# Mutating a minibinder against an Spx/MgsR family protein

The target is an Spx/MgsR family RNA polymerase-binding regulatory protein from Cytophagales.

Target sequence: MLTVYGIPNCDTVKKTLDWFKTHNIAYQFHDYRKEGISADKLKEWLAQEPIDKIFNKNSTTFKELSEEIKSSISDEKAAINLMMNSNSIIKRPIVEDGTIKAIGFKADQYKAIFMPDSK

Starting binder: GLSKKEAEKILREEAKKLAKYAGLDPEVVFEAAKNPEVFSEDLENIADQDDNYEELFKEFGLSPELAKKAKSTKDFVNAQKGKYADVIKKLQ

Predicted complex (target, then binder):
């Protein structure tokens, strides 16, 4: 139902999972490195959010690629292929419940989205 | 001393840089930066996306010496908050 996508060792991913546990909100965790990510899922996300919210242009992994490869990411298909092959190029965490509900961790945002009746 | 007008200009320029780096709306980042807790969260999210602190610190005009000692997202958060502490206080 509610799925958190990320890499478990990352500080913001840990904070996100701990936040859901503390507030007794059930979730599934999708570990990018264990399970990968499908092209169809990435297409789904890019239809919902601008590529800059999904694709991590500032990752060291991306910055170390050749200029030829880096210039190709204006093409959505090329960006999807890079994210499938190098999971650090995908922003984390991404929280999905049918659609994307949050990218990154922000406590006030999470309270508003996942506990709307709470004060 | 630092005027409110000067502080706002400085924070808007930093918000634009953070927003561009994070792929966010500059106005949303500017308003969020006035809240120290939200600012810390935004900075942590930025730092957690990059594993190269030397480049990250350079991108935001932070000390290369602090970059060499950085071990976690907290180090970037503290450096940025320290850099803009007076600016944020003036706008409180």
């Amino acid at each position: 139902m509610l799925t958190v996508y990320g890499i478990p060792n990352c500080d913001t991913v840990k904070k996100t999972l701990d936040w859901f546990k503390t507030h007794n909100i059930a979730y599934q965790f999708h570990d990018y490195r264990k399970e990968g990510i499908s092209a169809d899922k990435l297409k789904e996300w890019l239809a919902q959010e601008p590529i800059d919210k999904i694709f991590n242009k500032n990752s060291t992994t991306f910055k170390e690629l050749s200029e030829e490869i880096k210039s190709s990411i204006s093409d959505e298909k090329a960006a999807i292929n890079l994210m499938m092959n190098s999971n650090s190029i995908i922003k984390r965490p991404i929280v999905e419940d049918g659609t994307i509900k949050a990218i990154g961790f922000k406590a006030d945002q999470y309270k508003a989205i996942f506990m709307p009746d709470s004060k | 001393g630092l005027s409110k007008k000067e502080a706002e200009k400085i924070l808007r320029e930093e918000a634009k840089k953070l927003a561009k780096y994070a792929g966010l709306d500059p106005e949303v980042v500017f308003e969020a930066a006035k809240n120290p807790e939200v600012f810390s969260e935004d900075l942590e999210n930025i730092a957690d996306q990059d594993d190269n602190y030397e480049e990250l610190f350079k991108e935001f005009g932070l000390s290369p010496e602090l970059a060499k000692k950085a071990k976690s997202t907290k180090d970037f958060v503290n450096a940025q908050k320290g850099k803009y502490a007076d600016v944020i206080k003036k706008l409180q």

All structures and binding outcomes here are computed predictions, not laboratory measurements.

## Binder helix 3 and its surroundings

What would you expect from Asn45Glu in binder helix 3? The starting design has no reliable pose on the target, so its contacts are unknown.

Result: Expect weaker binding, likely. The mutant has no reliable pose either, so contacts cannot explain the loss. The start remains the running best.

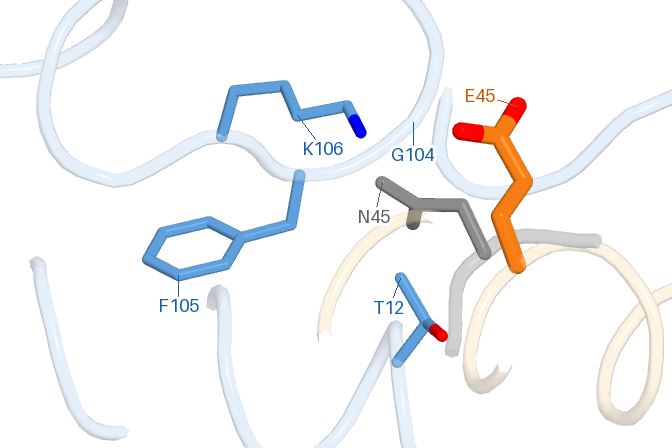
Asn45Glu, with the old side chain gray, the new one orange, and target Thr12, Gly104, Phe105 and Lys106 blue. These views use one predicted model apiece and draw its polar contacts as dashes; the discussion ignores those that don't recur across predictions.

Does Asp42Glu+Asp48Ile, which lengthens one helix 3 acid and makes another hydrophobic, outperform the running best?

Result: No, it is predicted to underperform. Its placement is uncertain, and neither mutation can be blamed alone.

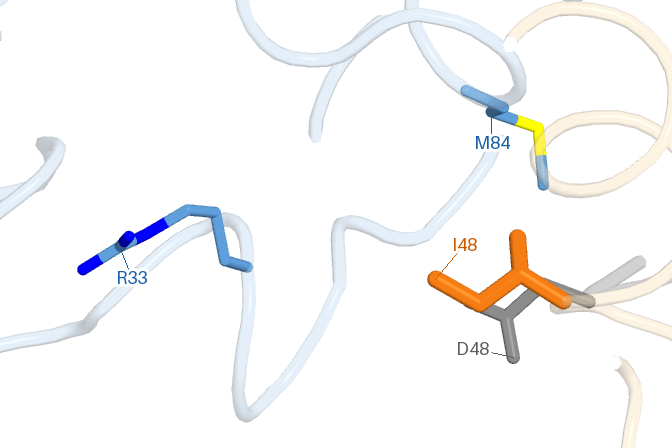
Asp48Ile with target Arg33 and Met84, the old binder overlaid on the new pose.

Is Gln49Asp+Asp51Asn, which moves a negative charge from the following loop into helix 3, an upgrade?

Result: No, a predicted downgrade, with no dependable contacts to explain it.

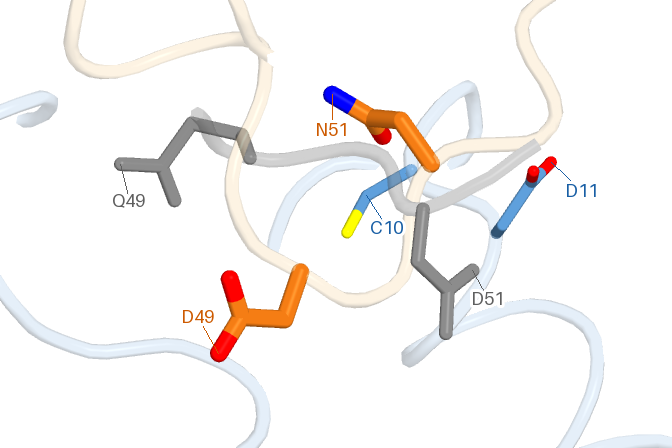
Gln49Asp+Asp51Asn with target Cys10 and Asp11, the old binder overlaid on the new pose.

True or false: Asn45Thr+Asp50Asn, in helix 3 and that same loop, would favor binding.

Result: False; it is predicted to disfavor binding. Threonine often suits helices poorly, but the two effects cannot be separated and the pose stays unresolved.

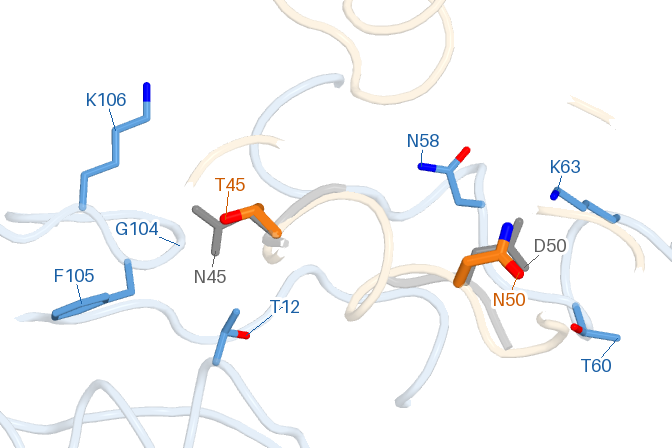
Asn45Thr+Asp50Asn with target residues including Asn58, Thr60, Gly104 and Phe105.

What would you expect if Asp48Asn removed a helix 3 charge while keeping the side chain's shape?

Result: Expect weaker binding, likely. No clear pose emerges, though a loss from so small a change suggests that the carboxylate matters.

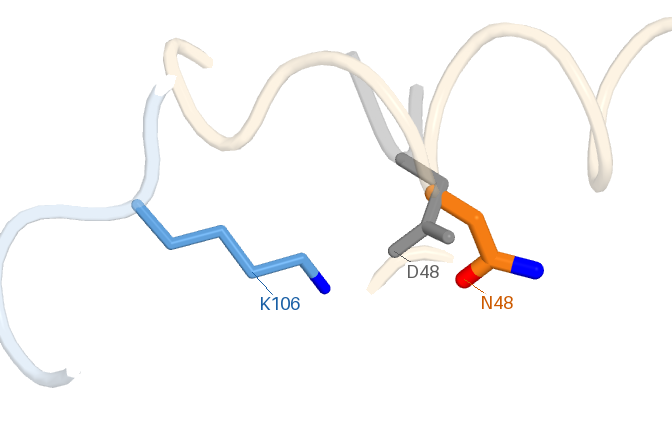
Asp48Asn with target Lys106, the old binder overlaid on the new pose.

Does Glu41Leu, trading a helix 3 acid for a hydrocarbon, outperform the running best?

Result: No, it underperforms in the prediction. The position may need a polar tip, but there is no trustworthy pose to check.

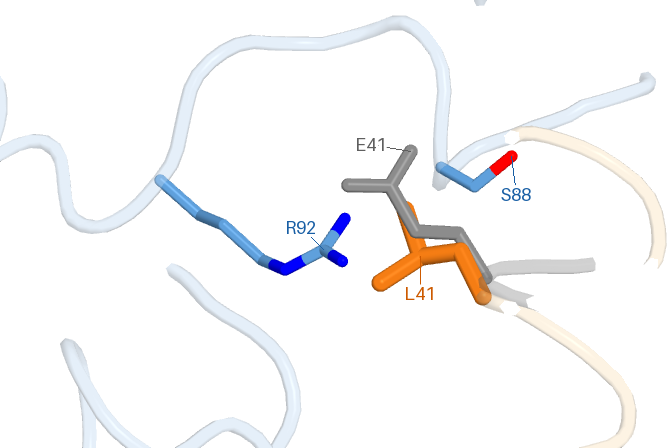
Glu41Leu with target Ser88 and Arg92, the old binder overlaid on the new pose.

Is Asp48Leu, which keeps a branched side chain but makes it nonpolar, an upgrade?

Result: No, a computed downgrade, again without a settled pose. Like asparagine, leucine may suffer for lacking the charge.

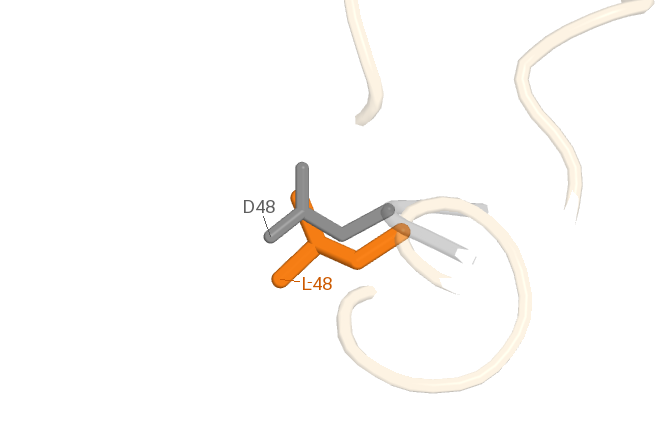
Asp48Leu, the old binder overlaid on the new pose, with no target residue close enough to draw.

True or false: Gln49Tyr, replacing a helix 3 amide with an aromatic ring, would favor binding.

Result: False; modelled binding weakens. The ring may be too bulky, although the uncertain pose leaves that a guess.

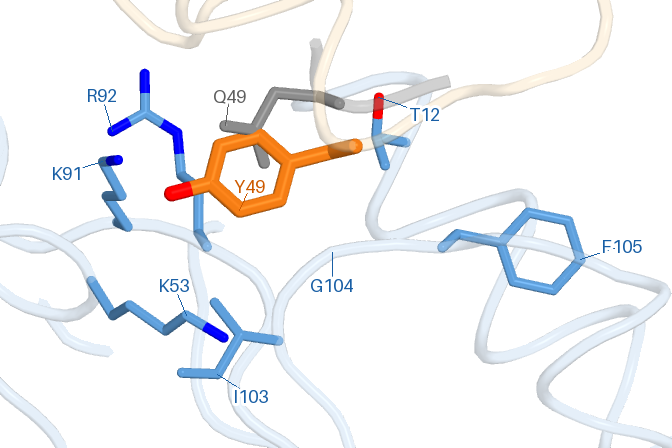
Gln49Tyr with target residues including Lys91 and Arg92, the old binder overlaid on the new pose.

What would you expect if Glu41Trp put a large indole on helix 3?

Result: Expect weaker binding, likely. Contacts remain undefined, but extra hydrophobic surface seems no substitute for the acid.

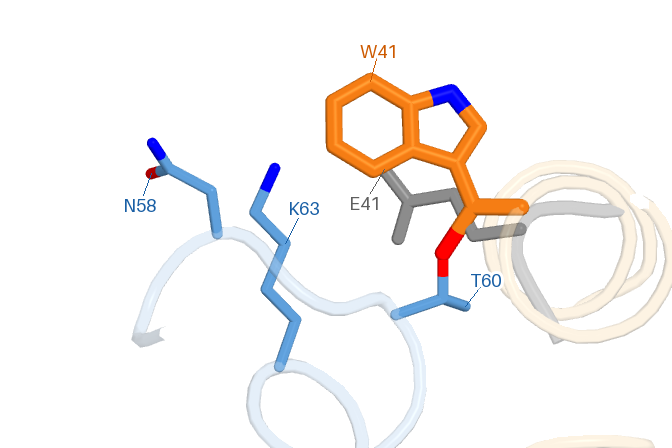
Glu41Trp with target Asn58, Thr60 and Lys63, the old binder overlaid on the new pose.

## The binder's loop and other helices, alongside helix 3

Does Glu41Tyr+Thr73Asn, spanning helices 3 and 6, outperform the running best?

Result: No, it is predicted to underperform. With paired mutations and no firm pose, the cause is unclear. The start is still the running best.

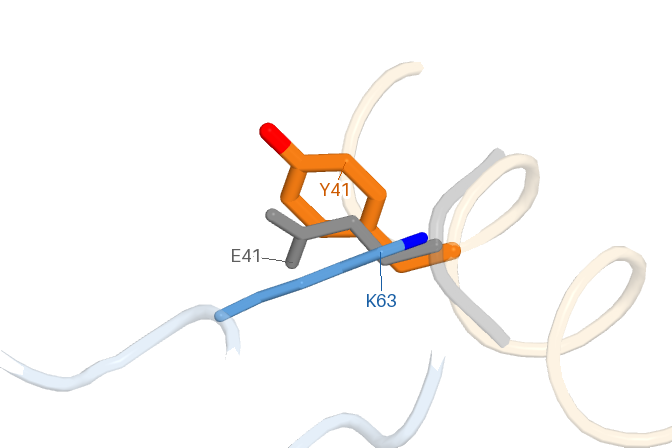
Glu41Tyr with target Lys63, the old binder overlaid on the new pose.

Is Asp50Ser+Glu55Val, which removes acids from the loop after helix 3 and from helix 4, an upgrade?

Result: Yes, a large predicted upgrade, and both mutations are carried forward. The binder now has a well-defined pose, yet its Ser50 only grazes target Asn58 and Arg92, and its Val55 only brushes target Lys63. Such light contacts do not explain the gain. Shedding charge from this acidic stretch may help it adopt a suitable shape, but neither mutation can take sole credit.

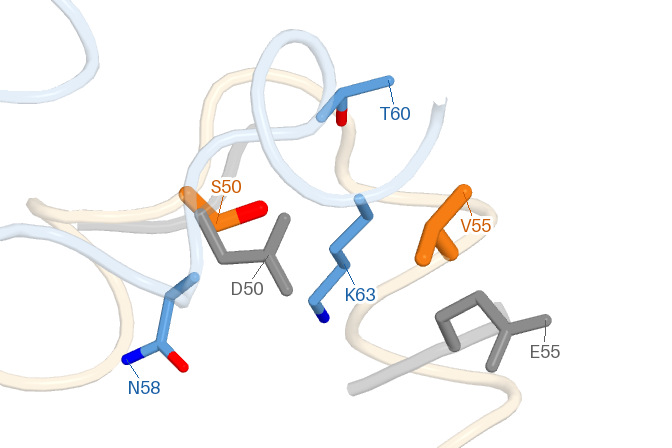
Asp50Ser+Glu55Val with target Asn58, Thr60 and Lys63.

## Around target Lys106

In the running best, binder Glu41 rests against target Lys106 and hydrogen-bonds to the backbone of target Ala107. True or false: Glu41Met would favor binding.

Result: False; it is predicted to disfavor binding strongly, and the pose becomes unreliable. Methionine has similar reach but no carboxylate to accept a backbone hydrogen bond beside a lysine. That likely reason also fits leucine, tryptophan and the paired tyrosine mutant.

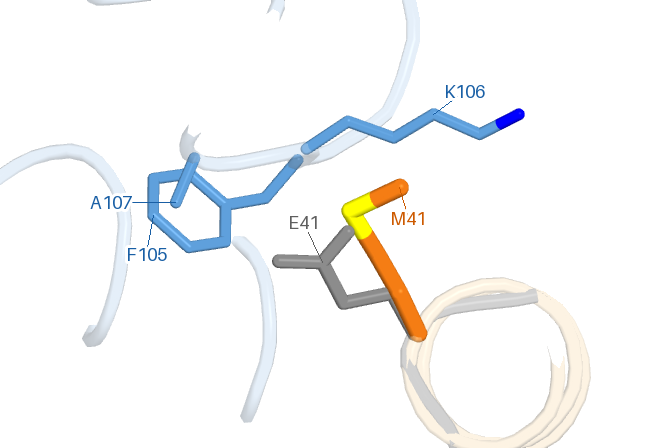
Glu41Met laid onto the earlier pose, with target Phe105, Lys106 and Ala107.

Binder Ala32, in helix 2, makes no consistent target contact. What would you expect from Ala32Gln?

Result: Expect roughly unchanged binding. The glutamine gains a hydrogen bond to target Lys106, which may only repay the cost of displacing water and ordering a flexible side chain. Alanine stays.

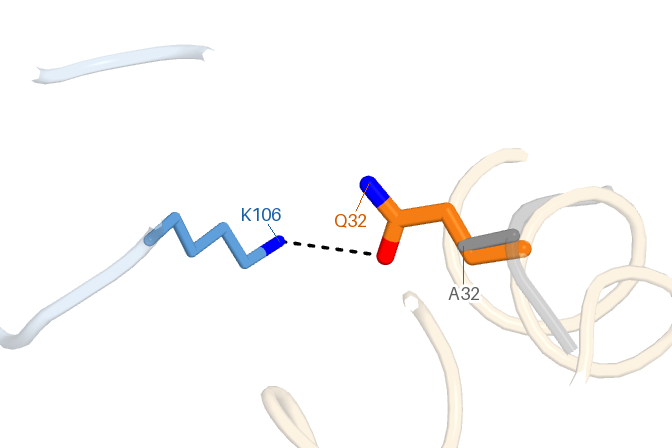
Ala32Gln with target Lys106.

## Around target Thr60 and Lys63

Binder loop residue Asn52 lightly touches target Thr60, while Glu59 in binder helix 4 forms a salt bridge with target Lys63. Does Asn52Arg+Glu59Gln outperform the running best?

Result: No, it is predicted to underperform badly, with no dependable pose. Glutamine cannot keep the salt bridge, and arginine brings positive charge toward a lysine-rich surface. Either or both could be responsible.

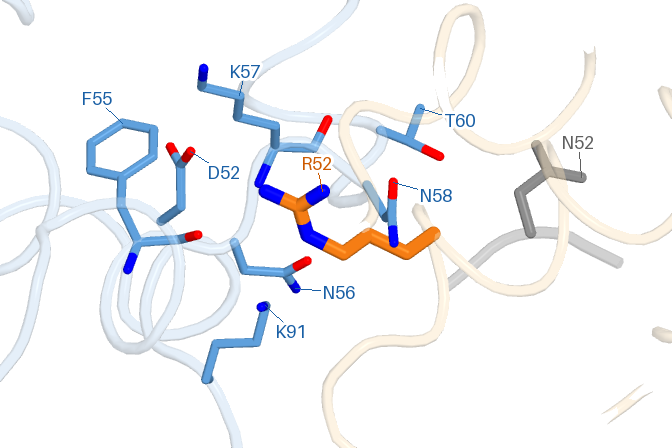
Asn52Arg laid onto the earlier pose, with target residues including Lys57, Asn58, Thr60 and Lys91.

## Target Gly104 and the helix after Cys10

Binder Asn45 lies against target Gly104 and hydrogen-bonds to the backbone of target Phe105, while Gln80 in binder helix 6 has no lasting contact. Is Asn45Glu+Gln80Lys an upgrade?

Result: No, a large predicted downgrade that loses the defined pose. A longer, charged side chain may fit poorly against the target backbone. Asn45Glu is the likelier cause, since it also hurts the starting design by itself, but Gln80Lys may contribute.

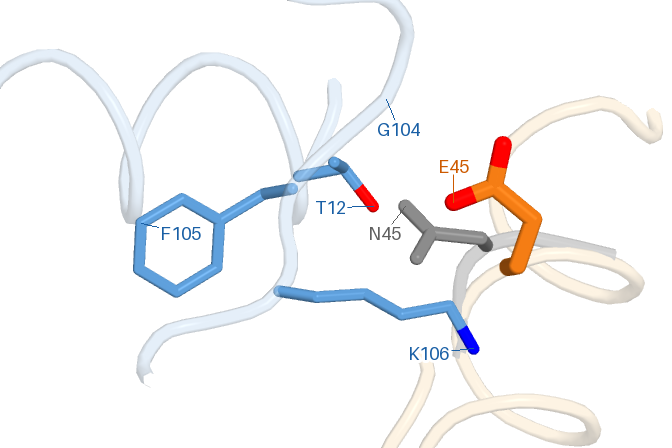
Asn45Glu with target Thr12, Gly104, Phe105 and Lys106.

Binder Asp48 nestles against target Cys10, Asp11 and Thr12, close to the like charge of Asp11. It hydrogen-bonds to the backbones of target Asp11 and Thr12 and to the Thr12 side chain, while its own backbone bonds to target Arg92. True or false: Asp48His would favor binding.

Result: False; modelled binding is far weaker and the pose is no longer reliable. Aspartate probably caps the start of the target helix, where exposed backbone NH groups welcome a compact anion despite the neighboring acid. This also fits the losses with asparagine, leucine and the paired isoleucine mutant.

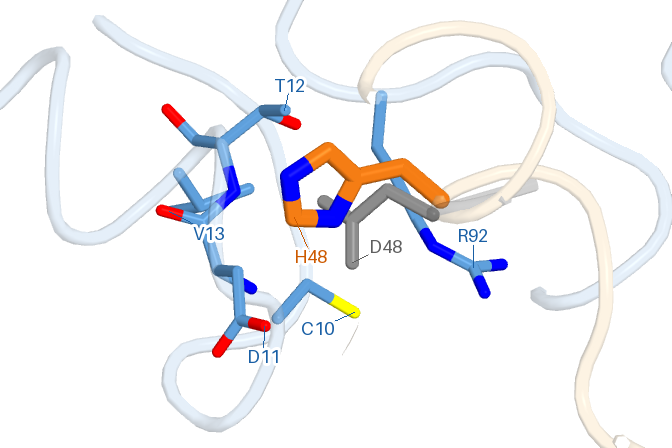
Asp48His laid onto the earlier pose, with target Cys10, Asp11, Thr12, Val13 and Arg92.

Glu44, in binder helix 3, leans on target Lys15 and forms a salt bridge with it. What would you expect from Glu44Arg?

Result: Expect weaker binding, likely. The arginine sits near the same lysine, presumably turning attraction into repulsion. Glutamate stays.

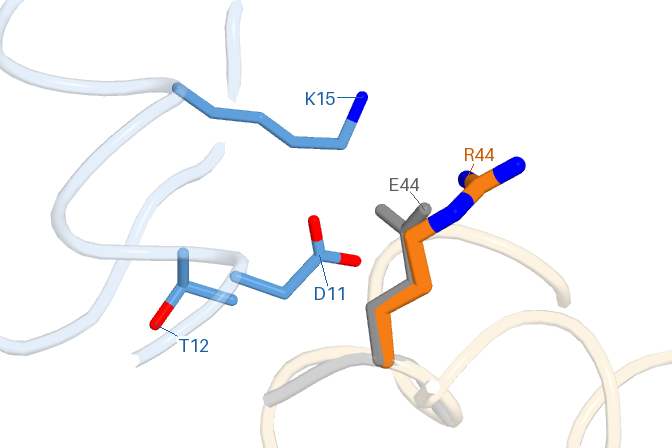
Glu44Arg with target Asp11, Thr12 and Lys15.

## Around target Lys91

Ala22, in binder helix 1, just reaches target Lys91. Does Ala22Leu outperform the running best?

Result: Yes, it outperforms by a wide predicted margin and is kept. The leucine makes only glancing contact with target Asp52, Lys53 and Lys91, but the backbone of binder Tyr21 gains a hydrogen bond to target Lys91. The larger side chain may help indirectly by seating helix 1 better.

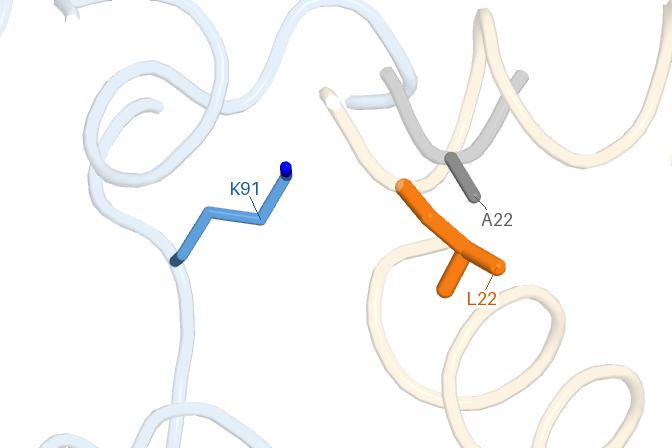
Ala22Leu with target Lys91.

## The interface as a whole

The best design overall carries Ala22Leu+Asp50Ser+Glu55Val. It ranks far above the start, and its interface is predicted with confidence.

Final binder: GLSKKEAEKILREEAKKLAKYLGLDPEVVFEAAKNPEVFSEDLENIADQSDNYEVLFKEFGLSPELAKKAKSTKDFVNAQKGKYADVIKKLQ

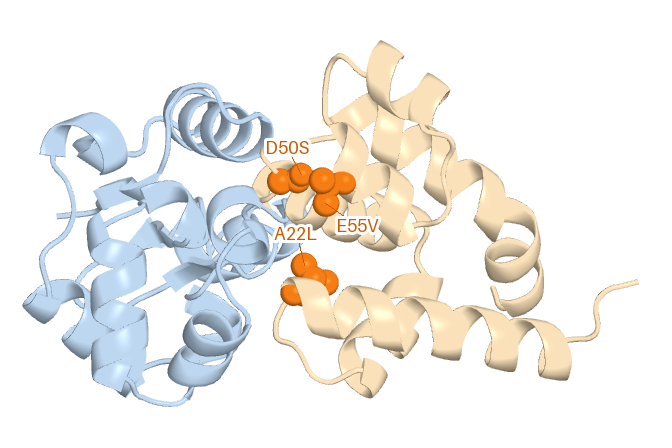
The final complex, with the target pale blue, the binder pale orange and side chains that differ from the start as orange spheres.

The predictions favor a polar, acidic helix 3 at the center of the interface. Binder position 48 suits an aspartate facing the target backbone at Asp11 and Thr12. Binder Glu41 and Asp42 meet target Lys106, and binder Glu44 pairs with target Lys15. Neutral amides suit binder positions 45 and 49, which hydrogen-bond to the target backbone at Phe105 and Arg92, respectively.

Around this center, binder Asp51 hydrogen-bonds to target Thr60, binder Glu59 pairs with target Lys63, and binder Thr73 bonds to target Asp11. Binder Tyr21 and Leu24 lie against target Asn58 and Lys53, respectively. None of these supporting positions is tested alone.

The predicted gains come from positions that scarcely touch the target: leucine at binder position 22, and serine at 50 together with valine at 55. The predictions favor tuning such edges while preserving the polar center. They disfavor hydrophobic replacements at binder positions 41 and 48, loss of the charge at 48, an acid at 45, an aromatic ring at 49, and a positive charge facing target Lys15.